Q: How does the starting design sit on its target, ribosomal RNA small subunit methyltransferase E from Bacillota?

Target: MNALKANIPRVFVAPEQIKDGLVSITGTETGHLSRVLRLGAGDVINILDGRGKSYEAAIEILRKGEIVCRITAELPAPAAPPLRVTLAQGLPKGDKMDFIIQKGTELGVSRVIPLMCRRTVVRLEGGSGDKKRERWQRIACEAASQCGRPDIPVVDGPMDWGRALAGLPEHTPALIPWEEEHNLSLKDFLREHNISKEIYVFIGPEGGFDREEVELAMEHGIRPVTLGPRILRTETAGLAVLTMILYQWGDLGGE

Starting binder, 65 residues: DEEELRNLFADLIELLFQLRELEQSPDPDEDEIDDIEIEIFIVSSRIENARYRMARERYRRRRRR

Predicted structure:
Amino acid sequence: MNALKANIPRVFVAPEQIKDGLVSITGTETGHLSRVLRLGAGDVINILDGRGKSYEAAIEILRKGEIVCRITAELPAPAAPPLRVTLAQGLPKGDKMDFIIQKGTELGVSRVIPLMCRRTVVRLEGGSGDKKRERWQRIACEAASQCGRPDIPVVDGPMDWGRALAGLPEHTPALIPWEEEHNLSLKDFLREHNISKEIYVFIGPEGGFDREEVELAMEHGIRPVTLGPRILRTETAGLAVLTMILYQWGDLGGE
Amino acid sequence: DEEELRNLFADLIELLFQLRELEQSPDPDEDEIDDIEIEIFIVSSRIENARYRMARERYRRRRRR
């Protein structure tokens, strides 16, 4: 019996790990479940498939490198955020991207595009963008598990500015906060649009976007907006915009 | 609980030692360092979440009388 009922762990698994009502958990999660959380046979965990389905499962076998669970019930799915928000984030210095992905996941972001902008200081030289994407994708997965969302946000490999703009789907609302914009507020932008499916948000690195970058974004239909009278740090700006969008057209704020 | 938190701190300490050893290597492997750093981030996040749960449980007990 799981003595910590209010603390039932959640574990994401790939579809291949579920077969005939059994779940095979491998990798680093096994040590966390068995050693850190001290779970044993008969204990209950929640299995999330990353596609919106959740299950209650009981541990049957614990062995080195593998925990096998039996699904005992399908749980009511918590609703995924109804509005898909893509955060295209200029890569910041240090570990700030880890924080942005972690907290963006908690707030309900659907996709993160790491951007290499003109004023980006971070260089992904010599290293593979695939390795950084894998790191950030793991952070998103952990954050999704911790906050109980049924889906995992997708983190893309780093993209340059031109590629990210070319990838914007036609007729998709998109905004770019820019310190030189004084006329259109985020509030007014959100009132002008009934955003029901998807929106893109482009956030610059610490140095912001230069005028040429914003002008190119405008050619792709992206609207510059002001976020108000104070300058926000890049990690603050992205999370704040995400919150305001999901408050207005998504599921933040209750209900 | 407190034992979960102790186990997480033990994991964090081990990872920090591994990171230090890799950084002191004459030819540090950036990929191995990155792998350790993400594990440190995950464990640190779990520590914060465990502390939050323990603080919330303490708060709920006070409200029960």

A: Its first helix lies along target R35, V36 and L37, with the chain's start near target R38. Its second runs from target K131, R135 and R138 toward Q102, E142 and Q146. Every structure and every effect on binding here is computed, not measured.

Q: True or false: editing the binder from D to N at position 1, L to Y at 15 and N to R at 49 gives weaker predicted binding.

A: False; predicted binding is roughly equal, so the start remains the running best. Position 1 loses its salt bridge to target R38, and 15 has no steady contact either way. Binder R49 still rests against target Q146, without the hydrogen bond.

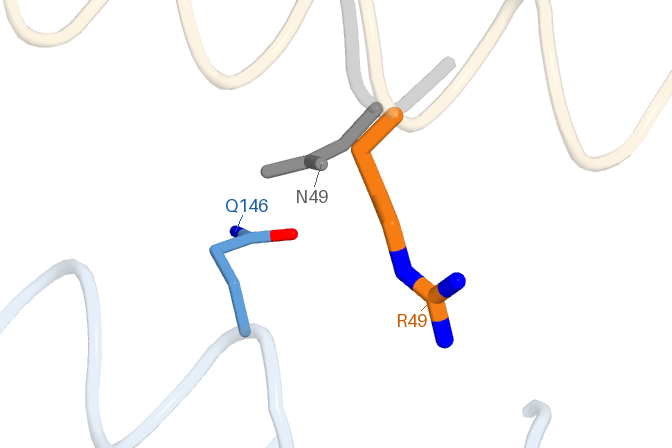
N to R at position 49 near target Q146, with the old side chain gray, the new orange and target residues blue. The close-ups each come from a single predicted structure, whose polar contacts are dashed; a bond that most other predictions lack is treated as absent in the text.

Q: Say what E to D at position 37 and I to D at 42 do to the interaction.

A: They greatly loosen the predicted interaction, leaving no reliable pose. Binder E37 only grazes target R135, but I42 lies against target E142, where an aspartate would plausibly be repelled.

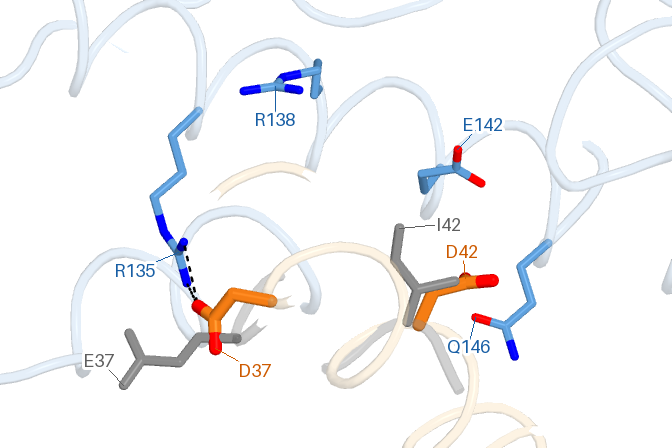
I to D at position 42 and E to D at 37, with target R135, R138 and E142.

Q: Would one anticipate weaker predicted binding with D to N at position 34 and E to Y at 39?

A: Yes, predicted binding is weaker, and the pose is uncertain. Both edits remove negative charge beside a basic target helix. Losing binder E39's salt bridge to target R138 may matter more, since D34 hardly reaches the target.

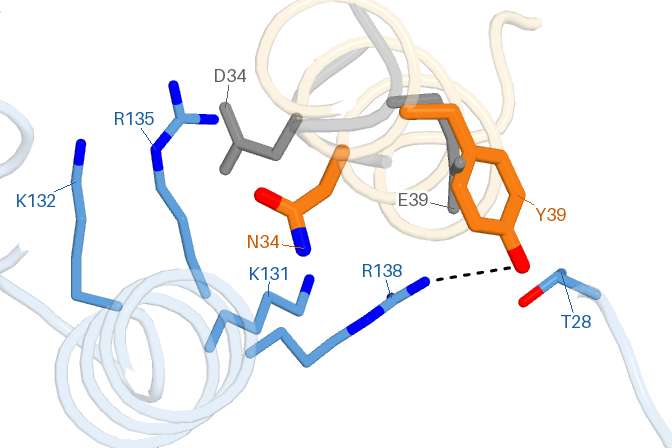
E to Y at position 39 and D to N at 34, with target K132, R135 and R138.

Q: True or false: D to Q at position 1, E to M at 3 and R to E at 46 weaken predicted binding.

A: True, severely, and the mutant has no dependable pose. Binder D1 and E3 contact target R38, but the likelier cause is R46. It forms salt bridges with target E29 and E142 and a hydrogen bond with H32, so glutamate would face two like charges.

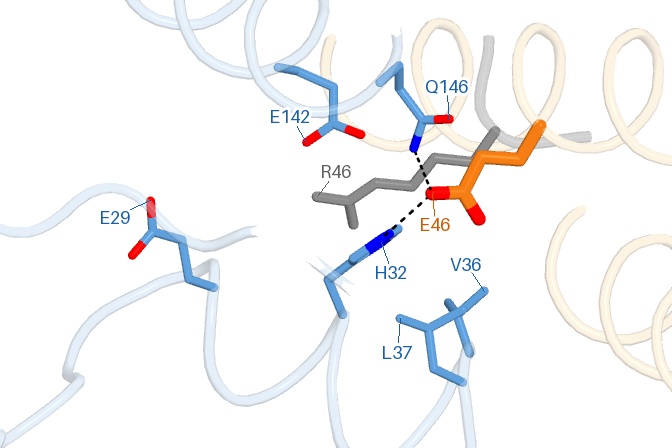
R to E at position 46, with target E29, H32 and E142.

Q: What do D to F at position 11 and D to E at 34 do?

A: Nothing notable; the predicted interaction holds. Binder F11 trades a salt bridge with target R35 for packing on R35 and V36, while binder E14 takes over the bridge. The longer binder E34 pairs with target R135, but binder E3 and N7 each lose a contact. The mutant is not kept.

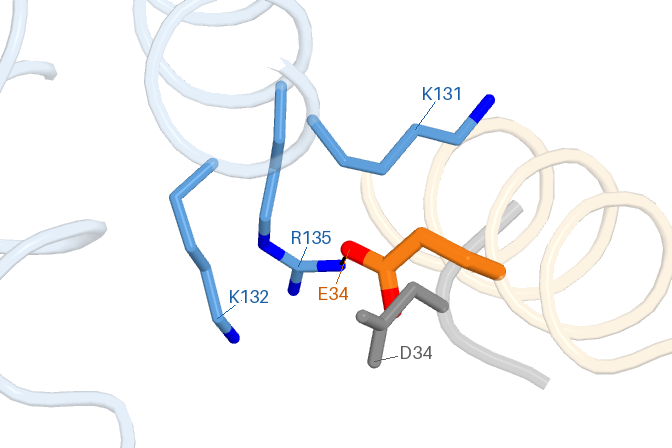
D to E at position 34, with target K131, K132 and R135.

Q: Is binding expected to weaken with E to K at position 4 and R to L at 46?

A: Yes, predicted binding is much weaker, with no trustworthy pose. Binder E4 lies against target L37, so its edit may contribute. Leucine cannot form binder R46's salt bridges, suggesting that hydrophobic bulk is no substitute there.

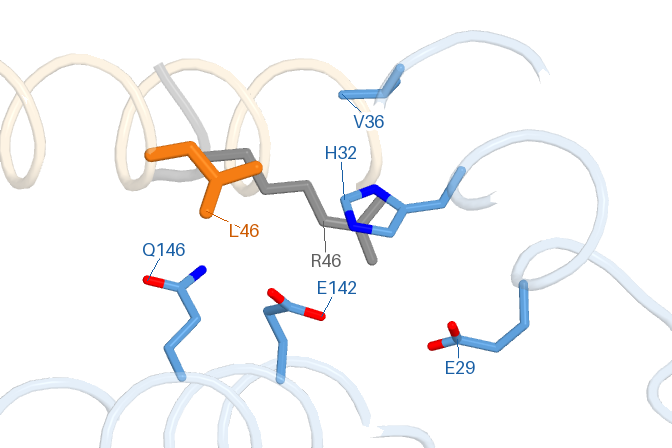
R to L at position 46, with target E29, H32 and E142.

Q: True or false: L to D at position 8 and E to Y at 37 lower predicted affinity.

A: True, predicted affinity falls sharply and the pose is unresolved. Binder L8 covers target V36, and a charge probably suits that hydrophobic spot poorly. Position 37 also loses its acid near target R135.

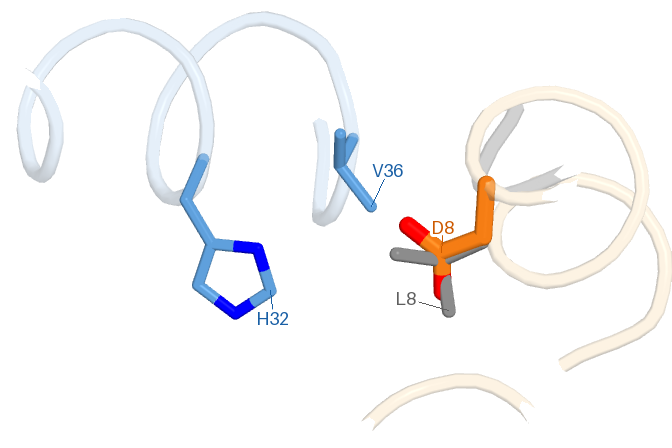
L to D at position 8, laid onto the earlier design's pose, with target H32 and V36.

Q: Say what D to I at position 34 and I to G at 38 do.

A: They greatly tighten the predicted interaction, making this mutant the running best. Binder I34 packs along target K131, K132 and R135, whose side chains have long hydrocarbon stems, and its backbone hydrogen-bonds to R135. Position 38 gives up its packing on target R135, R138 and I139.

Removing that bulk may let the helix settle closer: binder D31 now meets target K131, binder E37 bridges to target R135, and binder F41 reaches target F99. Neither edit can be credited alone.

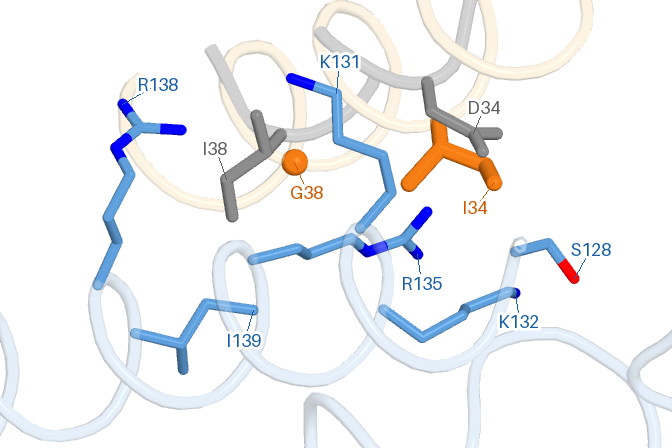
D to I at position 34 and I to G at 38, with target K131, K132, R135, R138 and I139.

Q: Would one anticipate weaker predicted binding than the new running best with E to K at position 3 and N to A at 7?

A: No, comparable binding is predicted, and the running best stands. Binder K3 still touches target R38, and binder A7 still meets target V36. The lost hydrogen bond to target R35's backbone seems dispensable.

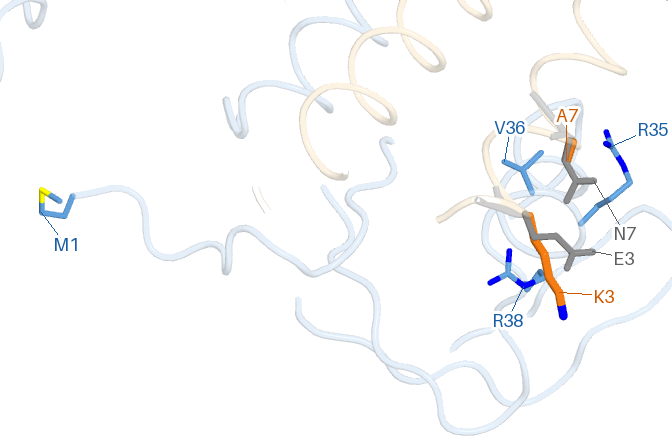
N to A at position 7 and E to K at 3, with target R35, V36 and R38.

Q: True or false: E to S at position 3, D to K at 11 and R to E at 46 weaken predicted binding.

A: True, by a wide margin. Positions 3 and 11 lose hold of target R38 and R35. Binder E46 keeps a hydrogen bond to target H32, but loses both salt bridges and sits near target E142, probably repelling it.

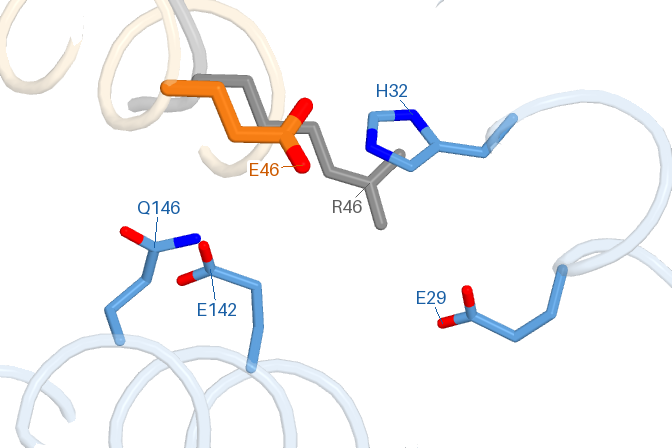
R to E at position 46, with target E29, H32 and E142.

Q: What do N to S at position 7 and I to E at 42 do?

A: They loosen the predicted interaction drastically, and no convincing pose emerges. Position 7 tolerates alanine, so suspicion falls on 42. Its isoleucine packs against target R138, I139 and E142, where glutamate would replace a hydrophobic contact with charge beside an acid.

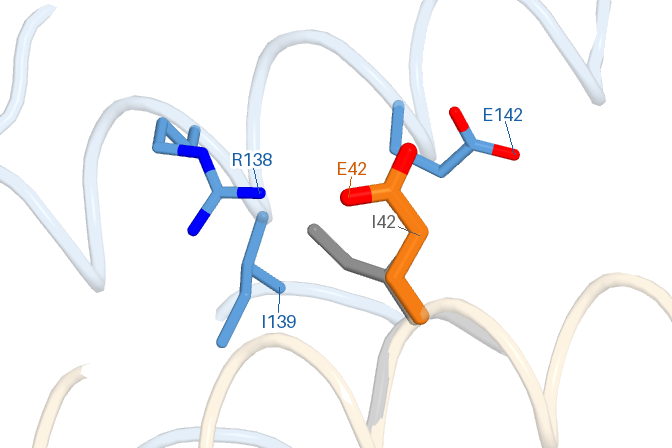
I to E at position 42, laid onto the earlier design's pose, with target R138, I139 and E142.

Q: Is binding expected to weaken with E to I at position 4 and F to Y at 41?

A: Yes, it is expected to weaken. Binder I4 still meets target L37. Binder Y41 keeps most of the ring's packing and hydrogen-bonds to target Q102 and the backbone of F99, though it no longer packs on F99. These contacts do not clearly explain the decline.

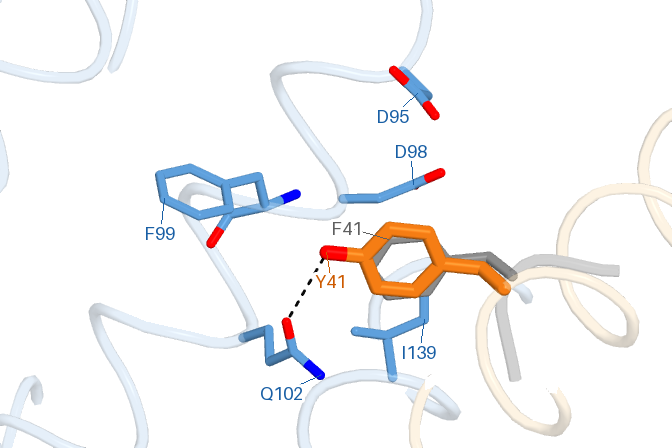
F to Y at position 41, with target D98, F99, Q102 and I139.

Q: True or false: F to A at position 17, I to D at 34 and N to H at 49 reduce predicted affinity.

A: True, predicted affinity drops. Binder D34 gains salt bridges to target K132 and R135 but stops packing on K131 and R135, hinting that packing is worth more here. Position 49 also loses its hydrogen bond to target Q146, and binder F41 slips off target F99. Position 17 has no steady contact.

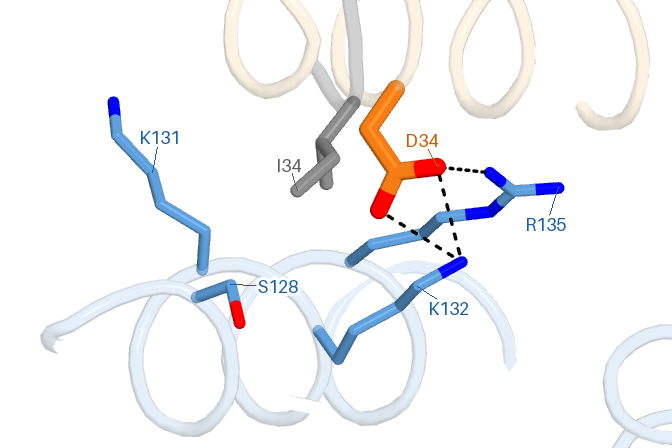
I to D at position 34, with target K131, K132 and R135.

Q: Say what P to R at position 28, D to F at 35 and N to R at 49 do.

A: They tighten the predicted interaction, and all three carry forward into the running best. The contacts offer little explanation. Binder R28, in a loop, and F35 have no steady target contact, and the salt bridge from 35 to target K131 is gone. Binder R49 rests on target Q146, as in an earlier mutant that gained nothing. Binder E39 adds packing on target R138, though binder R46 now lies near that like charge.

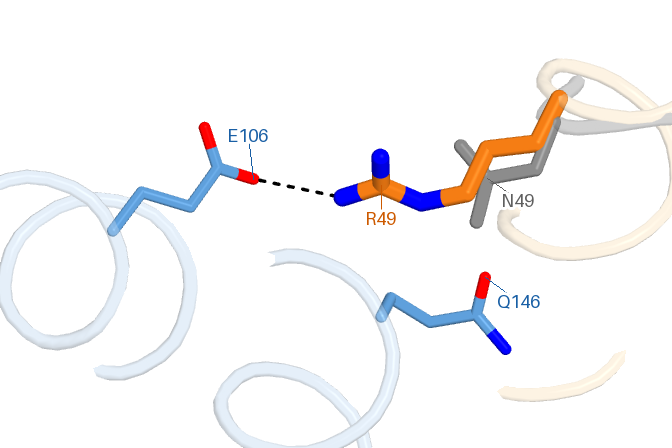
N to R at position 49, with target E106 and Q146.

Q: Would one anticipate weaker predicted binding with L to F at position 8, D to S at 31 and R to A at 49?

A: Yes, the mutant is predicted to bind less well. Binder F8 touches target H32 as well as V36, and binder S31 still meets target K131. However, binder A49 scarcely reaches target Q146 and binder E39 stops packing on target R138, losses that may outweigh the added contact.

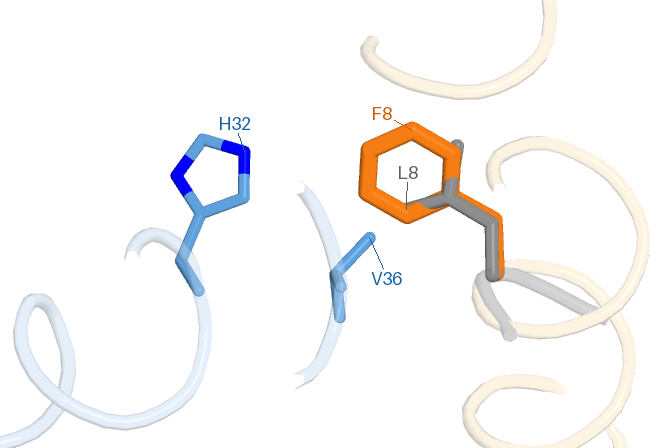
L to F at position 8, with target H32 and V36.

Q: True or false: E to I at position 3 and I to Q at 42 weaken predicted binding.

A: True, markedly, with no reliable pose. Isoleucine cannot form binder E3's salt bridge to target R38, but position 3 tolerates even lysine. Glutamine is uncharged, so position 42 seems to need hydrophobic packing, beyond simply avoiding an acid.

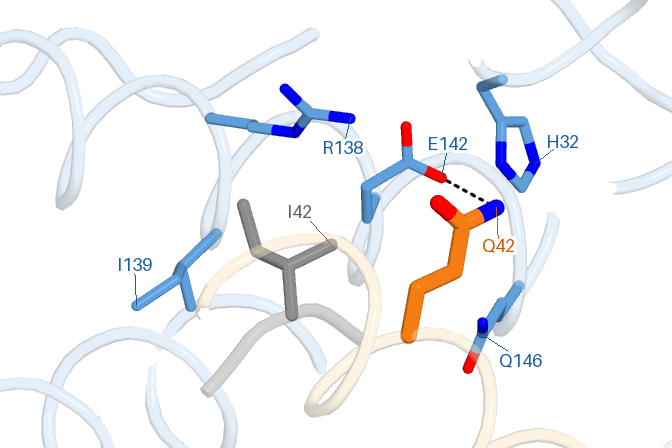
I to Q at position 42, with target R138, I139 and E142.

Q: What do D to E at position 11, E to S at 39 and R to E at 46 do?

A: They loosen the predicted interaction. Binder E11 loses the bridge to target R35, and binder S39 holds target R138 by only a hydrogen bond. Binder E46 again forfeits both salt bridges and faces target E142. New contacts from binder F35 to target R138 apparently cannot compensate.

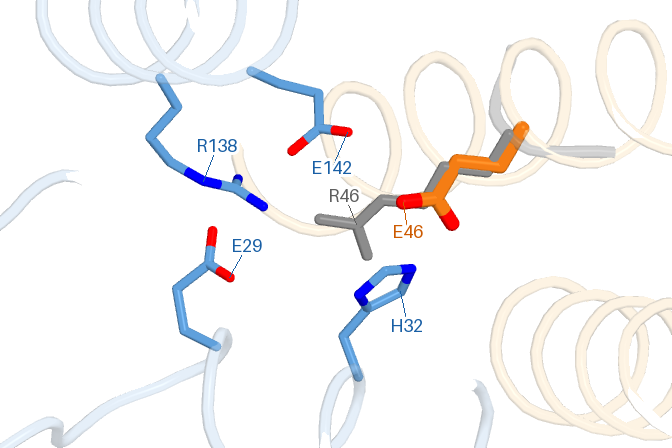
R to E at position 46, with target E29, H32, R138 and E142.

Q: Is binding expected to weaken with L to F at position 8, E to R at 39 and R to S at 46?

A: Yes, predicted binding is far weaker, and the pose is uncertain. Binder F8 can sit on target V36, as seen earlier, so the other edits are likelier causes. Binder R39 would bring positive charge to target R138, and binder S46 cannot form salt bridges with target E29 or E142.

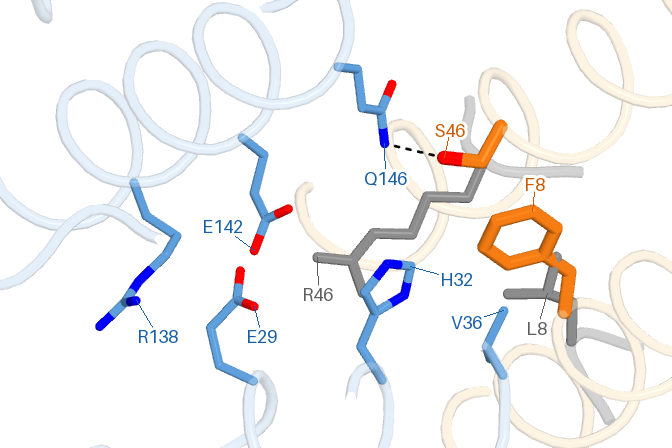
R to S at position 46 and L to F at 8, with target E29, H32, V36 and E142.

Q: Which design is best overall?

A: The one carrying P to R at position 28, D to I at 34, D to F at 35, I to G at 38 and N to R at 49. It has a confidently modelled interface and far stronger predicted binding than the start.

Final binder: DEEELRNLFADLIELLFQLRELEQSPDRDEDEIIFIEGEIFIVSSRIERARYRMARERYRRRRRR

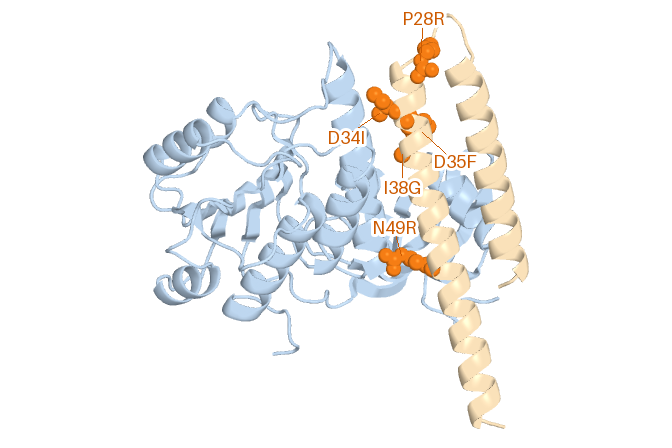
The final complex, with the target pale blue, the binder pale orange and side chains that differ from the start as orange spheres.

Q: What does this target want from a binder?

A: With edits made in groups, individual roles are inferences, but the predictions mainly favor the second helix. They favor arginine at binder position 46, between target E29 and E142, and hydrophobic isoleucine at 42, against target R138, I139 and E142. They also favor isoleucine at 34 together with glycine at 38, phenylalanine at 41 by target F99, and acids at 37 and 39 facing target R135 and R138.

On the first helix, they favor leucine at 8 over target V36, while 3, 7 and 11 accept some substitutions. They disfavor replacing binder R46, putting polar side chains at 42, removing the acid at 39 and placing a charge at 8.